The target is UDP-Gal:alpha-D-GlcNAc-diphosphoundecaprenol beta-1,4-galactosyltransferase from Gammaproteobacteria, or possibly one domain of it.

Target sequence: MKIIQFMKTRYVDVKKLAAENRFKSGAYIYVNPFNYMFLRKRPDITEVAFYRSDGIYLITILKAFLPKSLNFYRQSFDMTSLAPIIFEHCQRNNLSIFIAGGKEGDASKFISRVNSNFPDIKWKGDIDGYASESVIIEQVLAADADVVILGLGNIKQERVAAKLATLKEGLYFTCGAFISQTANSKTVDYYPNWVNKYNLRWLYRFFTESHVIKRVINFYPKFLFVFLKDLFFASK

Its site is a largely hydrophobic surface formed by two helical stretches. An 82-residue minibinder meets it through its second and third helices and the loop between them.

Starting binder: MSKEEIFKELDKIEKYLDKAEDYLKKSPDDVSMMLDYVFIDKILIKLIREGKVDLNNAFIVLSQYFGNFVALYEMYLKKKSQ

Predicted structure:
């Protein structure tokens, strides 16, 4: 699928899909300015994927240039947004979960922390995120889970999610750093308690991810130019 | 902001960009990132004037990109004056 057709037709409201029990088999990925450059060259991925975004700058760009009927909003796979919705959906519908991500041992810690709030989840296994893509795919397929949560980092997680969705029906969610952050947090939330108490997540993220500022300055003009060229000139 | 107010701001932004572009094109320094901002800001202005985009959200996008450009350009001018 061409990248702009994907951007216009494959946006999903994950909360609504969960509430209505209307998930289709496929890869449920992020789109961001960094992976857009990769995805625009991968019609094999966009053919089997649905997308969301958690970036405020990208959401505003989508609202400016794509149909308003899509109702773009920020959707993060974390315990303050999508994660509890997905876990509750899995409990309610008896869906099994497989986890791929984090360092060795992170998946077990992640499962333990999630189980404290969602004790009825059926876990089918886990694998660390540094295994090769072929090993991850082999083990995910062997586990035969209904839902797979992939925290393999930008690009690798989208590539693996799409390949799995091509090979077998299922729900393949990308989650970024969620698995490792949850595993290494003392609470289910991956922010320190004072950050959550005072609603300062944007400030904490800003200071702990200062290189993100450089990416905003250096990459966003290039992204917007390429996106507008794709949108208006249909050269892809 | 009203459509009329937005369009008056576009004229001001474009004037600033034109002056900055003329100065930057004469610079011996590597100013390519600032020129990329000028280019994209001008594309956004054109799209807003043509009415092919959501006016309010597109103006927010322009304001963010132009704000980043102004920050970079003013830092560059201050450094060159030292």
């Amino acid at each position: 699928m061409k990248i702009i057709q994907f951007m216009k037709t494959r946006y999903v409201d994950v909360k609504k899909l969960a509430a209505e029990n209307r998930f289709k088999s496929g890869a449920y990925i992020y789109v961001n300015p960094f992976n857009y450059m990769f995805l625009r060259k991968r019609p094999d991925i966009t053919e089997v994927a649905f997308y969301r975004s958690d970036g405020i700058y990208l959401i505003t760009i989508l609202k400016a240039f794509l149909p308003k009927s899509l109702n773009f909003y920020r959707q993060s796979f974390d315990m303050t947004s999508l994660a509890p919705i997905i876990f509750e959906h899995c409990q309610r519908n008896n869906l099994s979960i497989f986890i791929a991500g984090g360092k060795e041992g992170d998946a077990s810690k992640f499962i333990s922390r999630v189980n404290s709030n969602f004790p009825d989840i059926k876990w089918k296994g886990d694998i660390d995120g540094y295994a090769s893509e072929s090993v991850i795919i082999e083990q995910v397929l062997a586990a035969d889970a209904d839902v797979v949560i992939l925290g393999l980092g930008n690009i690798k997680q989208e590539r693996v999610a799409a390949k799995l969705a091509t090979l077998k029906e299922g729900l393949y969610f990308t989650c970024g750093a969620f698995i490792s952050q949850t595993a290494n947090s003392k609470t289910v939330d991956y922010y320190p308690n004072w950050v959550n108490k005072y609603n300062l997540r944007w400030l904490y993220r800003f200071f702990t991810e200062s290189h993100v500022i450089k990416r905003v300055i250096n990459f966003y003009p290039k992204f917007l130019f390429v996106f507008l060229k794709d949108l208006f000139f249909a050269s892809k | 902001m009203s459509k009329e107010e937005i369009f008056k701001e576009l004229d001001k932004i474009e004037k600033y960009l034109d002056k900055a572009e003329d100065y930057l094109k004469k610079s011996p320094d590597d100013v390519s990132m600032m020129l990329d901002y000028v280019f994209i800001d001008k594309i956004l202005i054109k799209l807003i004037r043509e009415g092919k985009v959501d006016l309010n959200n597109a103006f927010i996008v322009l304001s963010q990109y132009f704000g980043n450009f102004v920050a970079l350009y003013e830092m560059y001018l201050k450094k060159k004056s030292q």

One stretch of the site runs from target Tyr57 to Lys68, the other from Ile217 to Phe232. Every swap is made in the binder and compared with the current lead, the best design so far. All structures and effects on binding are computed predictions, with no experiment behind them.

In the first round, Tyr65→His scores above the starting design and becomes the current lead. On binder helix 3, the tyrosine hydrogen-bonds to the backbone of target Tyr220 and lies against Tyr220, Pro221 and Leu224. The smaller histidine stays against Tyr220 and Leu224 but touches and hydrogen-bonds to target Tyr57. Linking both stretches may be the advantage, although the pose also shifts and binder Ile43 leaves target Phe225.

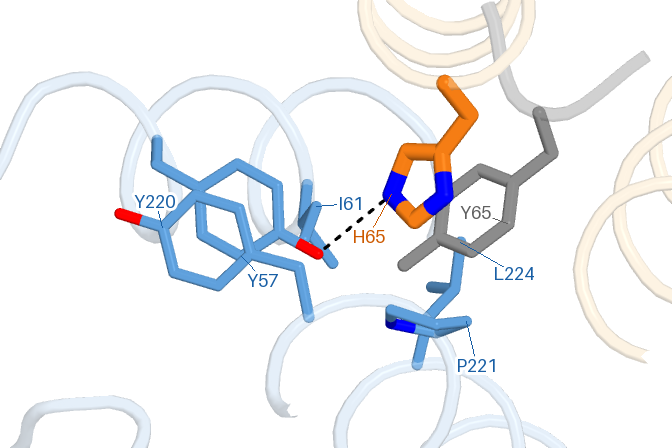
Tyr65→His, with the old side chain gray, the new one orange, and target Tyr57, Tyr220 and Leu224 among the residues in blue. Each close-up shows one of several predicted models, with close polar atoms joined by dashes; the description keeps to bonds found in a majority of the models.

Asn57→Gly + Gln64→Met scores below the current lead. Methionine gains contact with target Tyr57 and Thr60, but glycine gives up most of the asparagine's packing against target Lys63 and Ala64. Binder Asp54 also loses its backbone hydrogen bond to Ala64, so a loosened loop may outweigh the added packing.

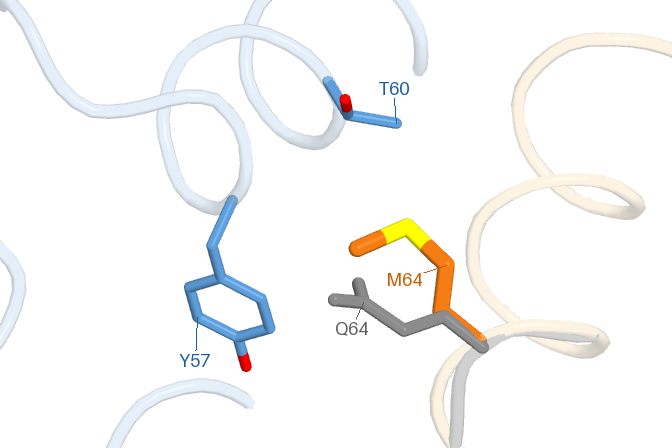
Gln64→Met near target Tyr57 and Thr60, with the old binder laid onto the new pose.

With Tyr37→Glu + Asn57→His, the design scores far below the current lead and cannot be placed reliably. Binder Tyr37 ordinarily covers target Ile217 and Pro221 and hydrogen-bonds to the Ile217 backbone, while Asn57 rests on target Lys63 and Ala64. A charge on the nonpolar patch or a bulkier ring at position 57 could be responsible.

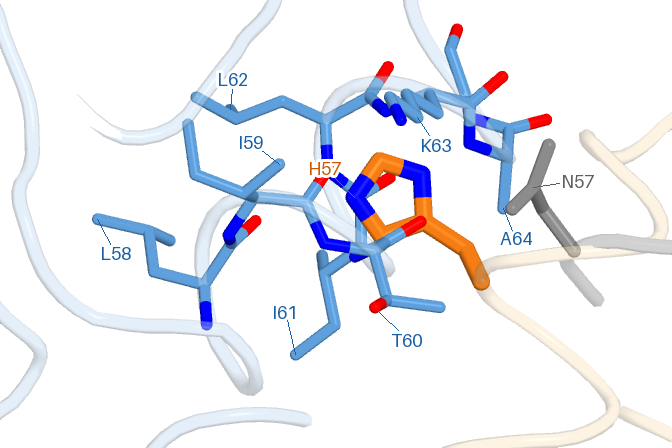
Asn57→His, overlaid on the earlier pose, near target Thr60, Lys63 and Ala64.

The loop pair Val53→Met + Asp54→Arg scores far below the current lead, with no dependable pose. In the lead, Val53 touches target Phe65, and Asp54 forms a salt bridge with target Lys68. Arginine would put like charges together, a plausible cause that cannot be separated from the effect of the longer methionine.

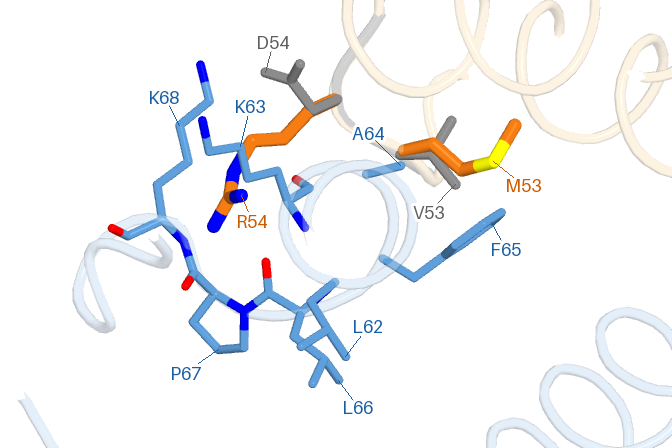
Val53→Met + Asp54→Arg, overlaid on the earlier pose, near target Ala64, Phe65 and Lys68.

Ala58→Ile + Ser63→Asp, on helix 3, scores far below the current lead and leaves the pose uncertain. Binder Ala58 only grazes target Ala64, and Ser63 has no consistent target partner, so the contacts do not explain the drop.

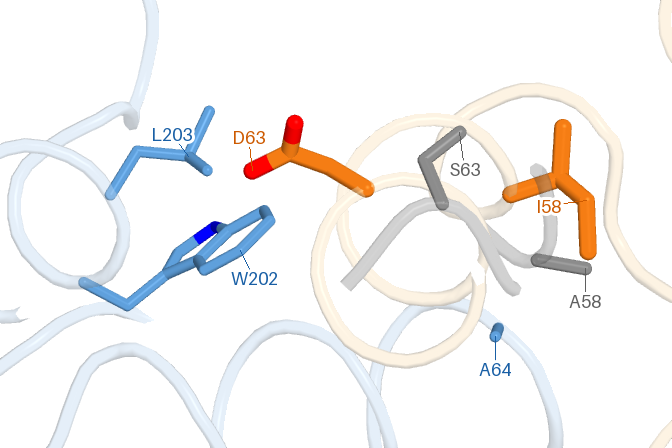
Ala58→Ile + Ser63→Asp, overlaid on the earlier pose, with target Ala64, Trp202 and Leu203.

On its own, Gln64→Ala scores below the current lead. Glutamine merely brushes target Tyr57, and alanine makes no lasting contact. Even this marginal touch may be useful, though it is thin evidence for a cause.

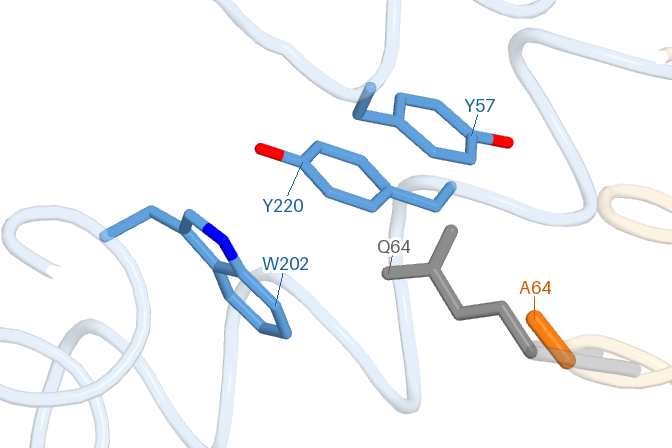
Gln64→Ala with target Tyr57, Trp202 and Tyr220.

The next round, Asp54→Ile + Ile60→Met, scores far below the current lead and yields no trustworthy pose. Isoleucine cannot replace the aspartate's salt bridge to target Lys68, and its branching may strain the loop. Binder Ile60 sits against target Thr60, and this round alone cannot show what replacing it contributes.

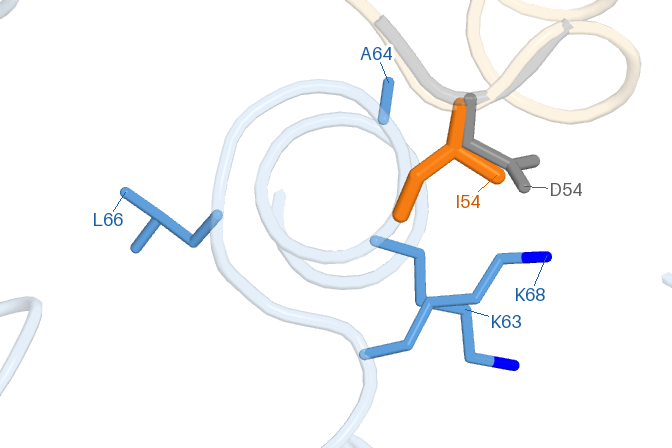
Asp54→Ile, overlaid on the earlier pose, near target Ala64 and Lys68.

Ile60→Met + Asn68→Met scores above the current lead, and both swaps are carried forward with His65. Met60 keeps the contact with target Thr60. Where Asn68 scarcely reaches target Ile217, Met68 lies against target Tyr220, an aromatic partner well suited to a flexible, sulfur-bearing chain. Binder Met33 and Asp36 also gain contact with target Ile217 and Pro221, respectively. Neither swap can be credited alone, but the tolerance of Met60 here points to Asp54→Ile as the previous round's likelier problem.

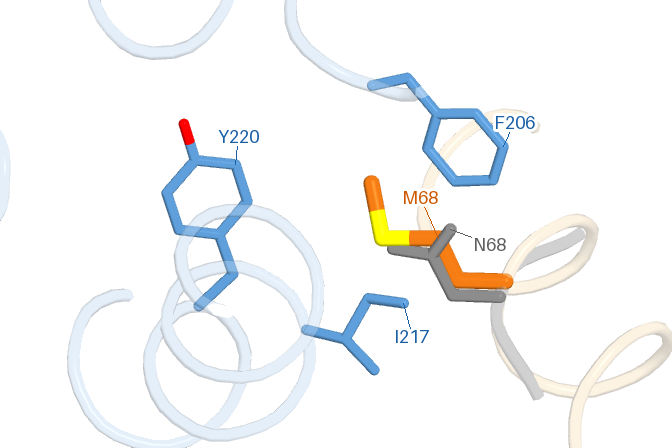
Asn68→Met with target Phe206, Ile217 and Tyr220.

Asp54→Asn scores far below the current lead. The amide is almost the same size as the carboxylate, and the backbone hydrogen bond and packing with target Ala64 both survive. What disappears is the contact with target Lys68, including the salt bridge, which strongly suggests that the negative charge matters.

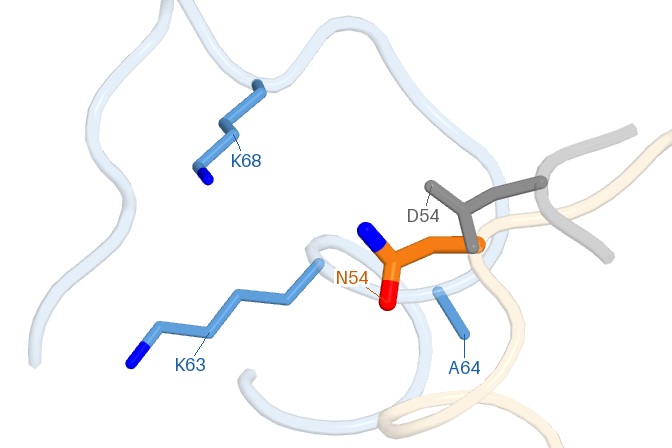
Asp54→Asn with target Lys63, Ala64 and Lys68.

Phe39→Arg + Phe66→Leu scores about level with the current lead and is not kept. Arginine retains only a trace of the ring's contact with target Phe225, and binder Leu47 parts from target Leu228. Neither residue at binder position 66 steadily meets the target. Phe39 therefore seems dispensable, perhaps because binder Ile40 also covers Phe225.

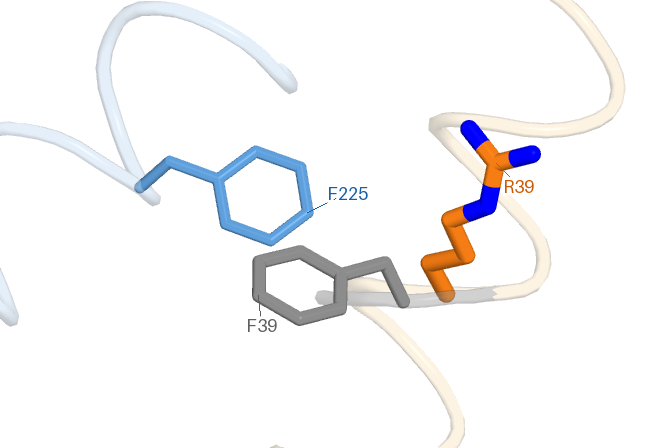
Phe39→Arg beside target Phe225.

A design carrying Gln64→Ser + His65→Leu scores below the current lead. Serine loses the faint touch on target Tyr57. Leucine cannot make the histidine's hydrogen bond and only skims target Tyr57, Tyr220 and Leu224. Hydrophobicity alone appears insufficient at binder position 65, although shortening Gln64, unfavorable earlier, may account for some of the loss.

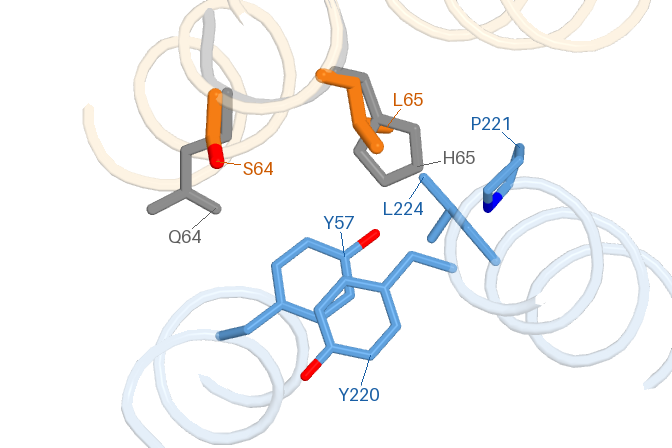
Gln64→Ser + His65→Leu with target Tyr57, Tyr220, Pro221 and Leu224.

On helix 2, Phe39→Tyr + Ile40→Gly scores far below the current lead, and its placement is unresolved. In the lead, both residues meet target Phe225, and Ile40 also spans Pro221 and Leu224. Glycine removes that central packing and tends to destabilize helices. Since position 39 accepts arginine, the glycine is the more probable cause.

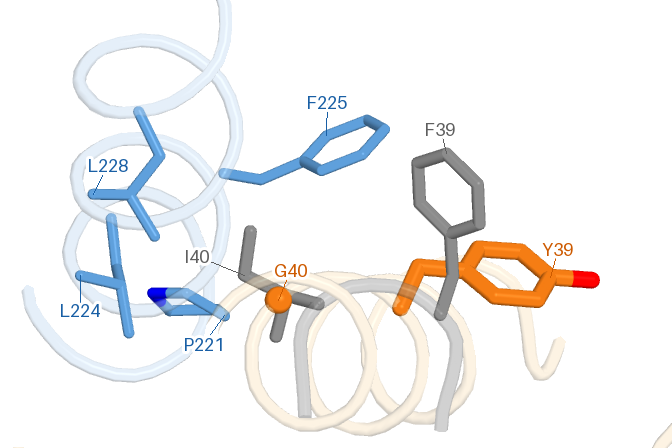
Phe39→Tyr + Ile40→Gly, overlaid on the earlier pose, near target Pro221, Leu224 and Phe225.

Asp54→Tyr scores below the current lead. The backbone hydrogen bond to target Ala64 remains and the ring lies along Ala64, Pro67 and Lys68, but the salt bridge is gone. The extra packing, with a new hydrogen bond from binder Asn57 to the target Lys63 backbone, may explain why tyrosine costs less than asparagine.

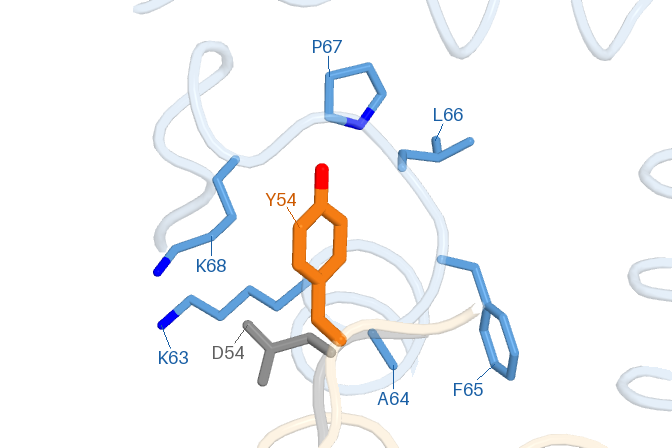
Asp54→Tyr with target Ala64, Pro67 and Lys68.

With Asn57→Thr, the binder scores below the current lead. The shorter, branched side chain keeps target Ala64 but loses Lys63, and binder Met33 leaves target Ile217. Binder Asp54 also loses its backbone hydrogen bond and packing with Ala64, as in the Gly57 variant, suggesting that Asn57 helps seat the loop.

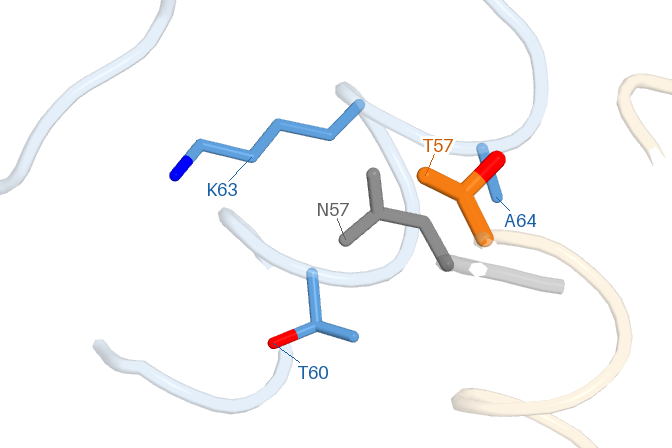
Asn57→Thr with target Thr60, Lys63 and Ala64.

Leu44→Arg scores far below the current lead, and no convincing pose emerges. The leucine bridges target Phe65 and Leu224, one from each stretch of the site. Arginine would probably force a long, charged group into this nonpolar junction.

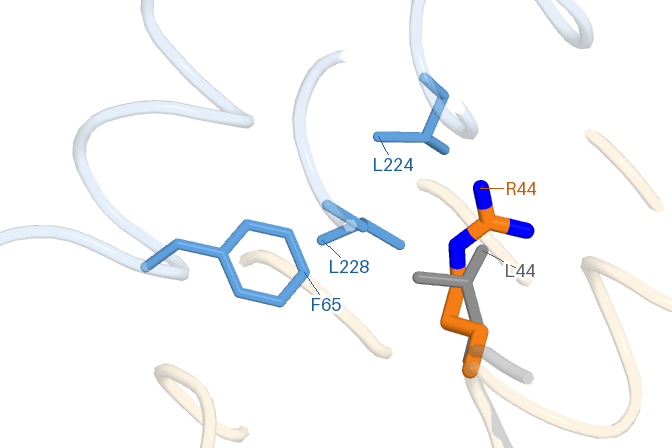
Leu44→Arg, overlaid on the earlier pose, near target Phe65, Leu224 and Leu228.

Asp36→Glu + Tyr37→Phe scores below the current lead. Glutamate trades packing on target Pro221 for a salt bridge with target Lys222. Phenylalanine keeps Pro221 but loses contact with target Ile217 and lacks the hydroxyl that bonds to its backbone. The new salt bridge apparently does not repay these combined losses.

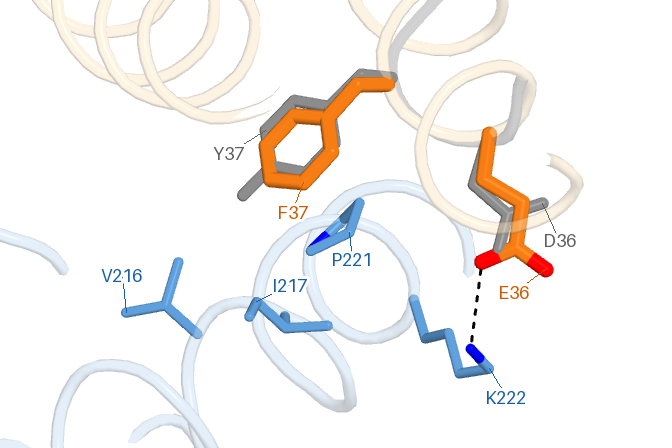
Asp36→Glu + Tyr37→Phe with target Ile217, Pro221 and Lys222.

The best design overall carries Tyr65→His + Ile60→Met + Asn68→Met. It scores far above the starting binder, and its interface is predicted with confidence.

Final binder: MSKEEIFKELDKIEKYLDKAEDYLKKSPDDVSMMLDYVFIDKILIKLIREGKVDLNNAFMVLSQHFGMFVALYEMYLKKKSQ

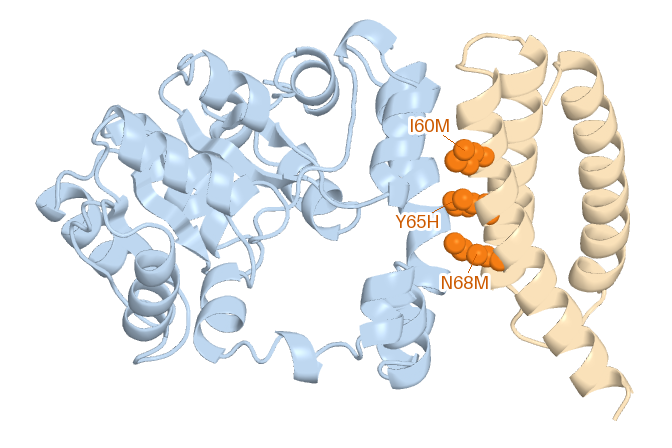
The final complex, with the target pale blue, the binder pale orange and the changed side chains as orange spheres.

The predictions favor a binder that joins both stretches of the site through a nonpolar center. On helix 2, this means aliphatic side chains at Ile40 and Leu44, covering target Phe65, Pro221, Leu224 and Phe225, with Tyr37 offering a hydroxyl to the target Ile217 backbone. On helix 3, they favor histidine at 65, whose ring both packs and hydrogen-bonds to target Tyr57, and the methionine pair at 60 and 68 against target Thr60 and Tyr220. The loop does best with a negative charge at Asp54 facing target Lys68, supported by binder Asn57.

Binder positions 39 and 66 appear more permissive. The predictions argue against removing the charge at 54, placing arginine at 44, or shortening the side chains at 57 and 64. On the weaker evidence of paired swaps, they also disfavor glycine at 40, leucine at 65, loss of the Tyr37 hydroxyl, and Ile58 combined with Asp63.